# Side-chain replacements in an antibody Fv directed at a Hymenobacter plasmid stabilization protein

The site on this Hymenobacter plasmid stabilization protein poses a problem of mixed chemistry. Hydrophobic side chains lie among acidic and basic ones, across both helices and strands, so a binder has to cover nonpolar surface without stripping charged groups of water and leaving them unpaired.

Target sequence: MAKITFTLGARDDLHQLHEYLTQTSPAYAERLLDKIISRVDALHQFPQMGWTLPEAPGDQLLRELLEGSYRIIYEVLPNDRILILKIHHTSRPLPDLSQL

Starting Fv, heavy-chain and light-chain variable domains: VH: DVQLQESGPSLVKPSQTLSLTCSVTGDSVTSLHWSWIRKFPGNRLEYMGYVDPSGNTYYNPSLKSRISITRDTSKNQYYLDLNSVTTEDTATYYCANTDLDYWGQGTLVTVSA VL: DIVLTQSPATLSVTPGNSVSLSCRASQSVVRFLHWYQQKSHESPRLLIKYASIRESGIPSRFSGSGSGTDFTLSINSVETEDFGMYFCQQSFSEPLTFGGGTKLEIK

Backbone model:
Amino acid sequence: MAKITFTLGARDDLHQLHEYLTQTSPAYAERLLDKIISRVDALHQFPQMGWTLPEAPGDQLLRELLEGSYRIIYEVLPNDRILILKIHHTSRPLPDLSQL
Amino acid sequence: DVQLQESGPSLVKPSQTLSLTCSVTGDSVTSLHWSWIRKFPGNRLEYMGYVDPSGNTYYNPSLKSRISITRDTSKNQYYLDLNSVTTEDTATYYCANTDLDYWGQGTLVTVSA
Amino acid sequence: DIVLTQSPATLSVTPGNSVSLSCRASQSVVRFLHWYQQKSHESPRLLIKYASIRESGIPSRFSGSGSGTDFTLSINSVETEDFGMYFCQQSFSEPLTFGGGTKLEIK
Repeated sequence: MAKITFTLGARDDLHQLHEYLTQTSPAYAERLLDKIISRVDALHQFPQMGWTLPEAPGDQLLRELLEGSYRIIYEVLPNDRILILKIHHTSRPLPDLSQL
Repeated sequence: DVQLQESGPSLVKPSQTLSLTCSVTGDSVTSLHWSWIRKFPGNRLEYMGYVDPSGNTYYNPSLKSRISITRDTSKNQYYLDLNSVTTEDTATYYCANTDLDYWGQGTLVTVSA
Repeated sequence: DIVLTQSPATLSVTPGNSVSLSCRASQSVVRFLHWYQQKSHESPRLLIKYASIRESGIPSRFSGSGSGTDFTLSINSVETEDFGMYFCQQSFSEPLTFGGGTKLEIK
């Protein structure tokens, strides 16, 4: 099974999202982050289930999953490892992923 | 099949610098971030900090400017320096990977005059 | 810092009985809450990640539940090898923090 690691950037994204949403709906914030974690959990068995991401810089093989309005950007690494790189709202352009 | 092993002195005098090495096999110290954790007498665990793939560091504010974590990529090792130790720094020190699912065996460091 | 409060501090149980260990967070960690076992003279061993996902090789008698601030580790039919310390740990907010631990001991 693949091993999943959230990068510091992805954890910061989730923390900021949670703080933002909790200001208006704590229950929704909890449910959304729970759904994101559950969506990511499927990658343990199906590491390549996400679409390839053509915006990826250089030789980086990035993929994405969708959960609601959020893109979950991840990379499949050698030795059955997966890095969750970014949690990003679909209405915004992606930032430069080479700096992650 | 990651393995980590701590090494360094088991006895340090107060006011000196505690210096430990973590040797990593089965993964690269540049692949993800790598951590130091300590366990005090009485079973209290404290996360100390990490070094990330770019060589940037995070340090627990409780340790402030006393802590330094560095690495040597050619040796696949990373290091802990803790300055100005007191007897309250007596603990078992562990190195661990990003997810804290691979830990070293731990090394007891006693700070005593 | 997010404080994790584990209760009880010590839990005495006869092998074969079931137990539940509590971990409460001072603010929500969502599901970024993990459970470790540590036996004497050993390094911590990851049991449960993300509140409820059992790590590979961990017996099915271990299970985790909870979200937000309240979390439970359950052990059905405790075996003699289960005695030791149990810690919860959160990875949602830096610094990463651990609970004070629950000692599971034979009654």

Residues are numbered sequentially along each chain, not by an antibody convention. All structures are computed, and every effect comes from comparing predicted interfaces rather than from measurement. Each trial modifies the current lead, initially the starting Fv, and is judged against it.

## Trial 1: heavy-chain Y50->L

Heavy-chain Y50->L appears inconsequential for predicted binding. This CDR-H2 tyrosine rests against target L8, and leucine does the same, suggesting that a nonpolar contact suffices here. Target R11 loses a backbone hydrogen bond with light-chain S91 but gains a salt bridge with light-chain E94. The current lead keeps its tyrosine.

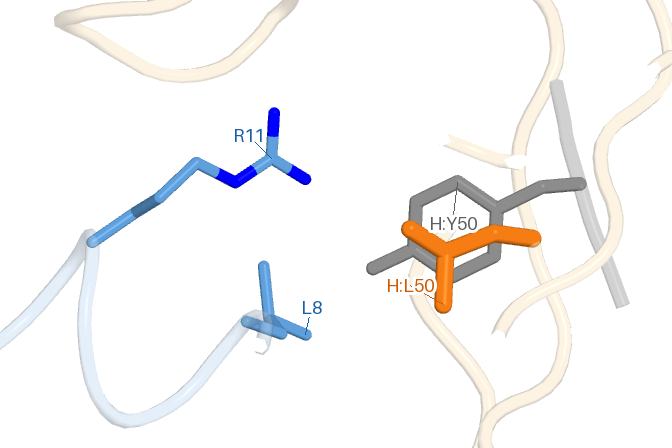
Heavy-chain Y50->L near target L8 and R11, with the old side chain gray, the new one orange and target residues blue. The close-ups each come from a single predicted structure, whose polar contacts are dashed; the discussion ignores those that don't recur across predictions.

## Trial 2: heavy-chain D99->G + light-chain F32->A

Swapping in heavy-chain D99->G + light-chain F32->A is predicted to leave a far weaker binder, with no reliable pose. The CDR-H3 aspartate hydrogen-bonds to target T5, and the CDR-L1 phenylalanine lies against target F6, R11, L14 and I37. Both side chains are cut away, so either loss could be responsible. Neither replacement is kept.

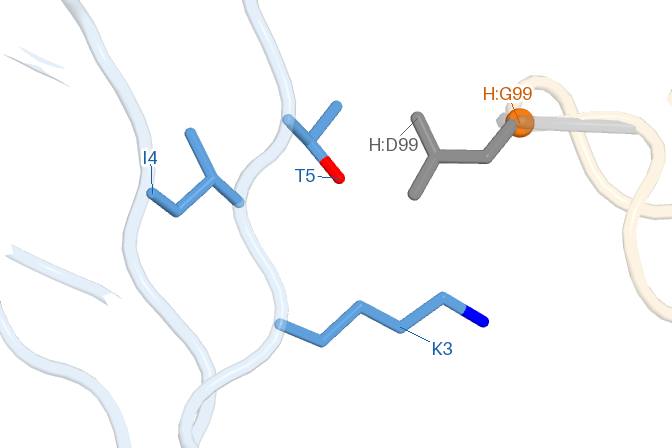
Heavy-chain D99->G, laid onto the earlier design's pose, near target K3, I4 and T5.

## Trial 3: light-chain R31->N

Light-chain R31->N yields a much looser binder in the model and is discarded. The CDR-L1 arginine forms a salt bridge with target D34, hydrogen-bonds to target S38 and leans on target I37. The variant cannot be placed with confidence, but asparagine presumably lacks both the reach and the charge that this acidic helix favors.

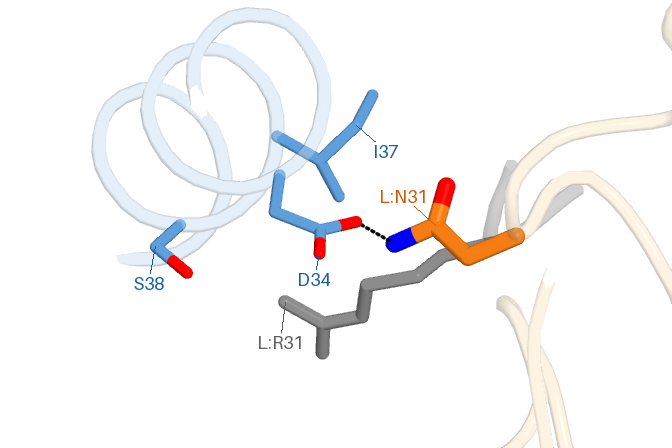
Light-chain R31->N near target D34, I37 and S38.

## Trial 4: heavy-chain D27->S

Heavy-chain D27->S weakens predicted binding. The CDR-H1 aspartate pairs with R81 on a target strand, a salt bridge that neutral serine cannot make. That loss is a plausible cause, although the variant's pose is uncertain. The aspartate stays.

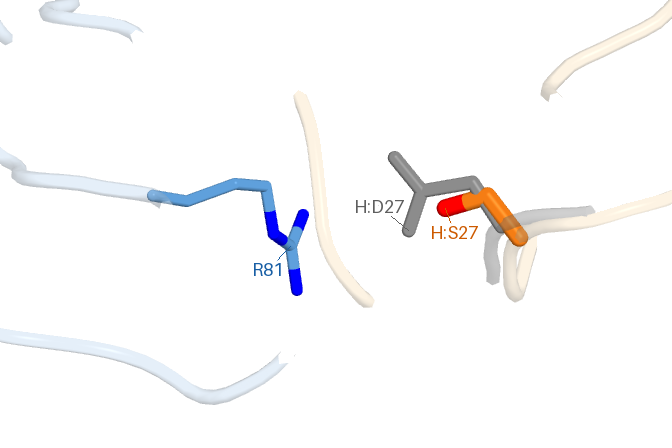
Heavy-chain D27->S, laid onto the earlier design's pose, near target R81.

## Trial 5: light-chain S28->T + light-chain S91->E

Light-chain S28->T + light-chain S91->E improves predicted affinity. In CDR-L1, threonine keeps the serine's hydrogen bond to target E30 and adds packing against it. In CDR-L3, a backbone hydrogen bond to target R11 gives way to packing by glutamate, which brings a complementary charge nearby. Heavy-chain D99 also gains a salt bridge with target K3. The credit cannot be divided, and both replacements enter the current lead.

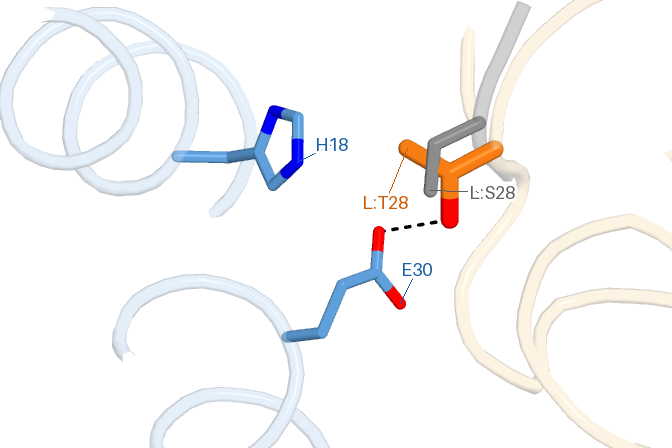
Light-chain S28->T near target H18 and E30.

## Trial 6: heavy-chain H33->V

Heavy-chain H33->V seems to hurt modelled binding. The CDR-H1 histidine touches target L8, whereas the smaller valine finds no steady partner. Heavy-chain L32 also leaves target L83, and heavy-chain D99 loses its bonds to target K3 and T5, suggesting that the heavy chain sits less snugly in this background. The replacement is not adopted here.

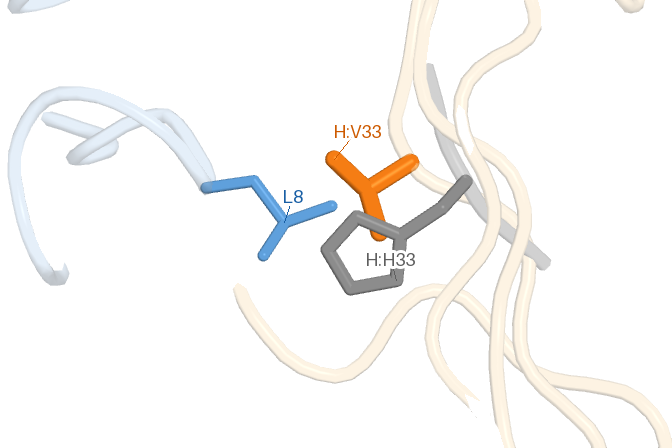
Heavy-chain H33->V near target L8.

## Trial 7: light-chain V30->F

Light-chain V30->F appears beneficial to predicted binding and joins the current lead. Valine at this CDR-L1 position reaches only target L33, while phenylalanine spreads over target H18, E30, L33 and I37. Light-chain E55 also gains a salt bridge with target K3. The broader coverage probably outweighs the accompanying losses, which include the light-chain T28 hydrogen bond to target E30 and the light-chain R31 salt bridge with target D34.

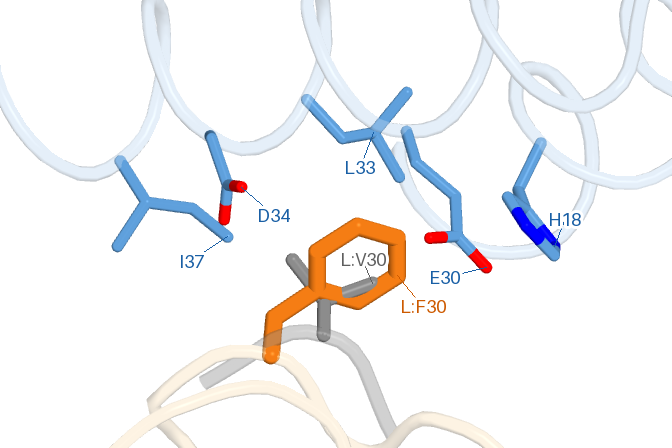
Light-chain V30->F near target H18, E30, L33, D34 and I37.

## Trial 8: heavy-chain Y50->L + light-chain F32->V + light-chain F92->V

Introducing heavy-chain Y50->L + light-chain F32->V + light-chain F92->V is expected to leave a much weaker binder, and no dependable pose emerges. Light-chain F32 covers target F6, L14 and I37, and light-chain F92 covers target L14, H15, H18 and L33. Since the heavy-chain replacement was neutral alone, the loss of one or both phenylalanines is the likelier cause. None of the replacements is kept.

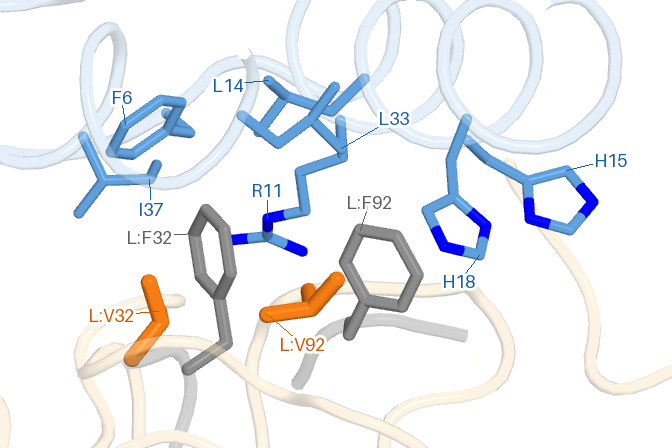
Light-chain F32->V + F92->V near target F6, R11, L14, H15, H18, L33 and I37.

## Trial 9: light-chain F92->H + light-chain S93->A

Light-chain F92->H + light-chain S93->A yields a far looser predicted binder whose placement is unresolved. Histidine retains a ring in CDR-L3 but is smaller and more polar, which may suit target L14 and L33 poorly. The serine only grazes target H15, although its contribution is not tested separately. Both original residues stay.

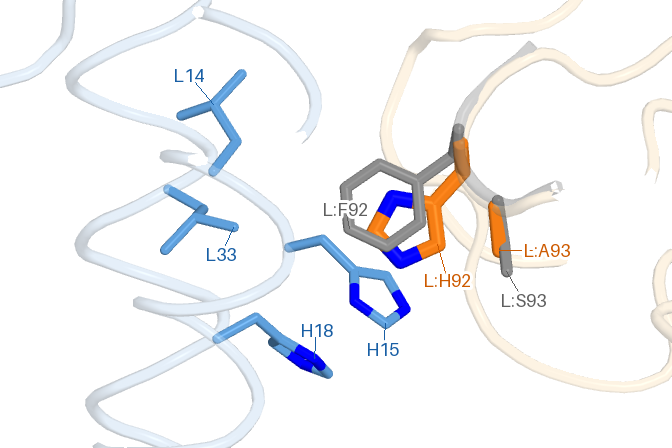
Light-chain F92->H + S93->A, laid onto the earlier design's pose, near target L14, H15, H18 and L33.

## Trial 10: heavy-chain D101->E + light-chain F32->Y + light-chain E91->Y

Heavy-chain D101->E + light-chain F32->Y + light-chain E91->Y greatly weakens computed binding and leaves no trustworthy pose. In the current lead, heavy-chain D101 pairs with target K3 and light-chain E91 with target R11. The replacements lengthen the first acid, remove the second, and add a hydroxyl to the ring facing target F6, L14 and I37. Any of these could be at fault, and all are dropped.

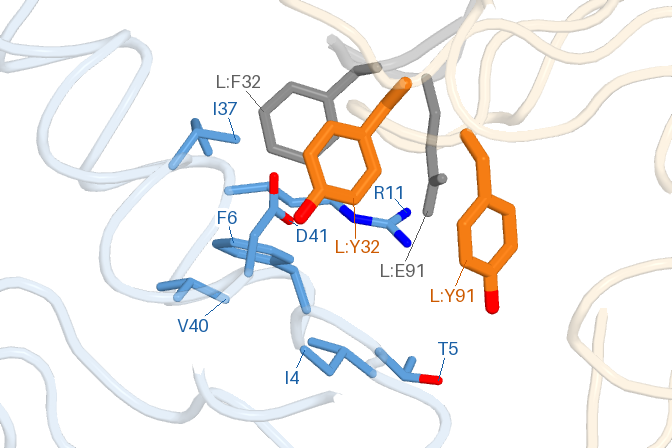
Light-chain F32->Y + E91->Y near target I4, T5, F6, R11, I37, V40 and D41.

## Trial 11: heavy-chain H33->V + light-chain I53->T + light-chain E91->D

Heavy-chain H33->V + light-chain I53->T + light-chain E91->D improves predicted affinity, and all are carried forward. Light-chain D91 keeps the glutamate's packing and salt bridge with target R11 and adds a backbone hydrogen bond. Heavy-chain D99 and light-chain F32 also engage that arginine, while heavy-chain D101 releases target K3. In CDR-L2, threonine gives up the isoleucine's contact with target H44.

Heavy-chain V33, unfavorable alone in trial 6, now reaches target L8, so its effect may depend on its surroundings. The fuller engagement of target R11 could explain the gain, but no single replacement is isolated.

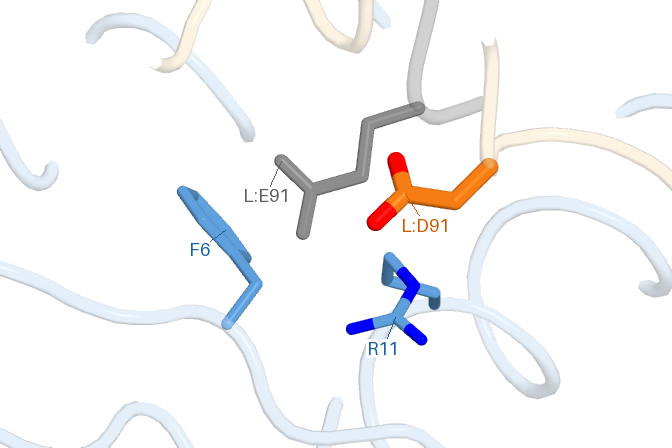
Light-chain E91->D near target F6 and R11.

## Trial 12: light-chain F30->I

Light-chain F30->I seems to hurt predicted binding severely and is rejected. Isoleucine holds target L33 and I37 but loses the ring's contacts with target H18, E30 and D34. Heavy-chain D99 shifts from target R11 to T5, and light-chain S93 loses a hydrogen bond to target H15. Hydrophobicity alone is apparently insufficient here.

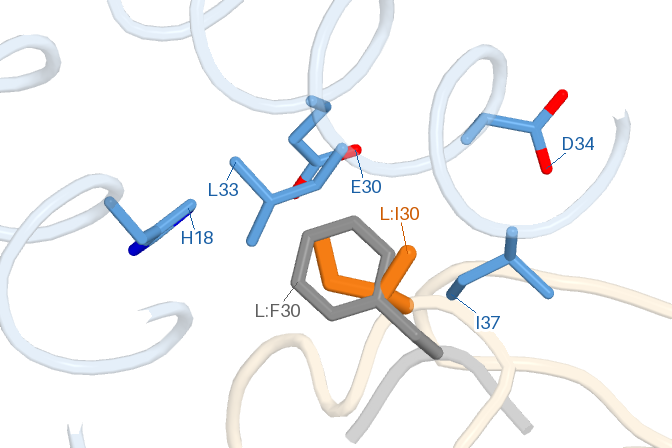
Light-chain F30->I near target H18, E30, L33, D34 and I37.

## Trial 13: light-chain T28->S + light-chain F30->I

Light-chain T28->S + light-chain F30->I appears strongly detrimental to modelled binding, and neither is kept. Serine hydrogen-bonds to target E30 where threonine packed against it. Isoleucine now reaches target H18, E30, L33 and I37, missing only D34 of the ring's partners. The contact pattern therefore explains little, and the closer fit of a broad, flat ring may be what is missing.

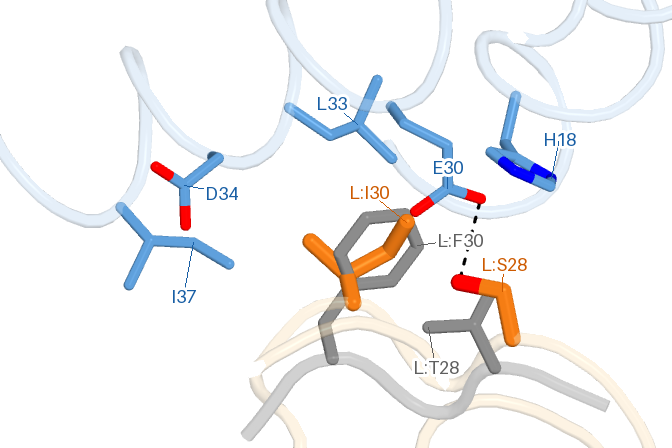
Light-chain T28->S + F30->I near target H18, E30, L33, D34 and I37.

## Trial 14: heavy-chain T98->L + light-chain F30->I

Swapping in heavy-chain T98->L + light-chain F30->I is predicted to leave a far weaker binder. In CDR-H3, leucine reaches target L8 and R11, where threonine has no steady contact. Isoleucine, however, covers only target L33 and I37, and light-chain Y50 loses its hydrogen bond to the target F6 backbone. The added packing evidently does not make up for the ring, and the current lead stands.

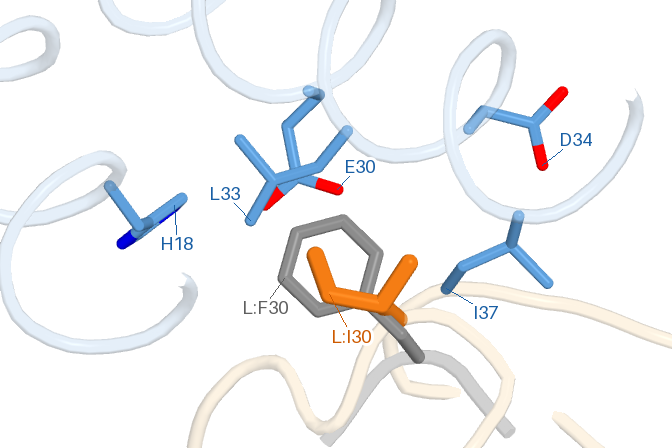
Light-chain F30->I near target H18, E30, L33, D34 and I37.

## Trial 15: light-chain F32->V

Light-chain F32->V yields a much looser binder in the prediction, with no credible pose, and is discarded. The phenylalanine spans target F6, R11, L14 and I37, which valine is probably too short to do. This trial isolates a position previously changed only in combination, and suggests that losing this ring could by itself account for trials 2 and 8.

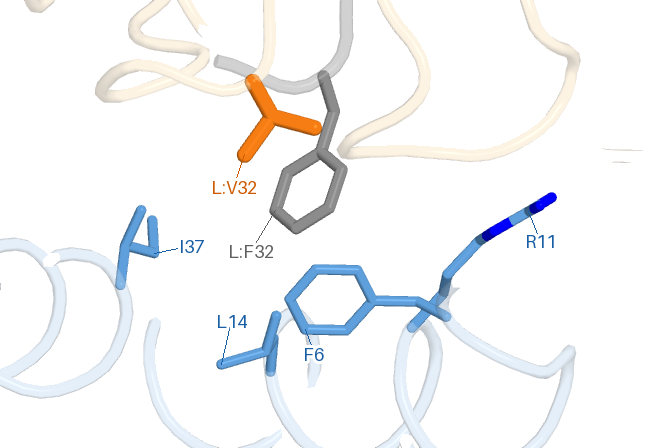
Light-chain F32->V near target F6, R11, L14 and I37.

## Trial 16: light-chain F30->V

Light-chain F30->V sharply weakens predicted binding. Restoring the starting valine shrinks the contact to target L33 alone, and the heavy-chain D99 salt bridge with target R11 and the light-chain S93 hydrogen bond to target H15 both disappear. As with isoleucine, a branched aliphatic side chain seems unable to stand in for the ring, which is retained.

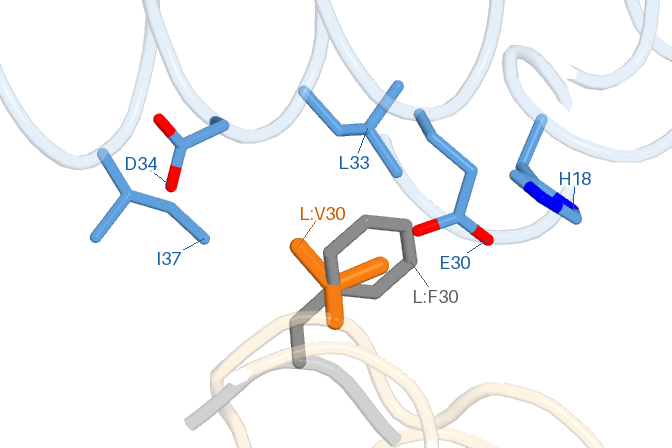
Light-chain F30->V near target H18, E30, L33, D34 and I37.

## Trial 17: heavy-chain T98->L + light-chain T28->S

Heavy-chain T98->L + light-chain T28->S lowers expected affinity. Leucine gains contact with target L8, while serine only brushes target E30, against which threonine packs. The lost methyl group may matter, or leucine may carry a cost that its contacts do not reveal. Both threonines stay.

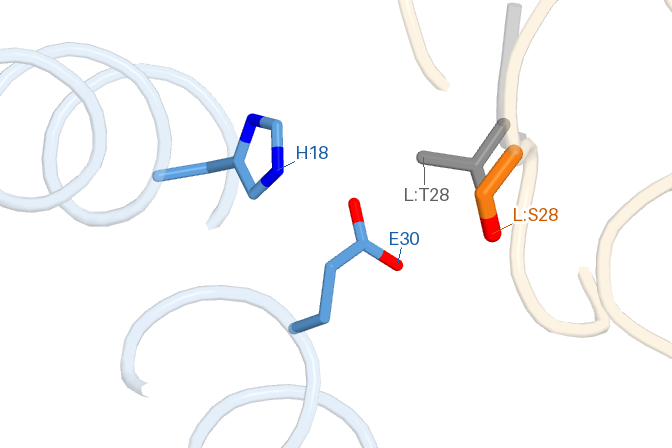
Light-chain T28->S near target H18 and E30.

## Trial 18: light-chain Y50->F

Light-chain Y50->F seems to hurt computed binding badly and is not kept. The CDR-L2 tyrosine lies against target T5 and F6 and hydrogen-bonds to the F6 backbone. Phenylalanine keeps only the packing with F6, and light-chain D91 loses its backbone hydrogen bond to target R11. Since only a hydroxyl is removed, that group probably anchors the loop to the target strand.

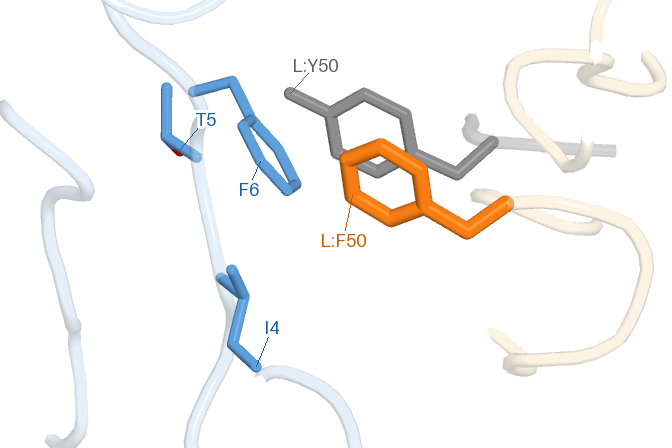
Light-chain Y50->F near target I4, T5 and F6.

## Final design

The best design is that of trial 11, which is predicted to bind far better than the starting Fv and has a confidently modelled interface. It differs from the start by heavy-chain H33->V and light-chain S28->T + V30->F + I53->T + S91->D.

Final sequences: VH: DVQLQESGPSLVKPSQTLSLTCSVTGDSVTSLVWSWIRKFPGNRLEYMGYVDPSGNTYYNPSLKSRISITRDTSKNQYYLDLNSVTTEDTATYYCANTDLDYWGQGTLVTVSA VL: DIVLTQSPATLSVTPGNSVSLSCRASQTVFRFLHWYQQKSHESPRLLIKYASTRESGIPSRFSGSGSGTDFTLSINSVETEDFGMYFCQQDFSEPLTFGGGTKLEIK

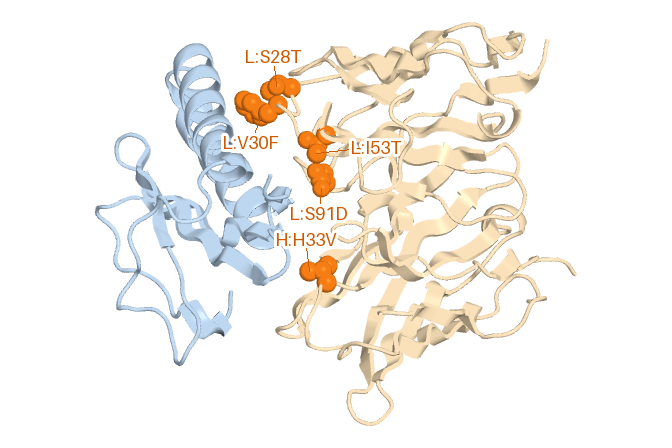
The final complex, with the target pale blue, the binder pale orange and side chains that differ from the start as orange spheres.

## What the predictions favor

The predictions favor an interface carried mainly by light-chain aromatic residues. Light-chain F30 covers the helical surface around target H18, L33 and I37, and light-chain F32 spans target F6, R11, L14 and I37. Light-chain F92 covers target L14, H15 and H18, although it is tested only in combination. Light-chain position 50 favors tyrosine, with its hydroxyl available to the target F6 backbone.

Complementary charges border these rings. Target R11 pairs with light-chain D91 and heavy-chain D99, while light-chain R31 serves the acidic helix, ultimately through target D41. Heavy-chain D27 is preferred to serine in the starting design, though its salt bridge is absent from the final interface. Threonine at light-chain position 28 suits target E30, on evidence from combined replacements. Heavy-chain V33 and Y50 cover target L8, and leucine is tolerated at the latter position in the starting design.

The changes to avoid are smaller aliphatic side chains at light-chain positions 30 and 32, a short neutral residue in place of light-chain R31, and removal of the light-chain Y50 hydroxyl. Extra contacts elsewhere do not restore predicted affinity once light-chain F30 is lost.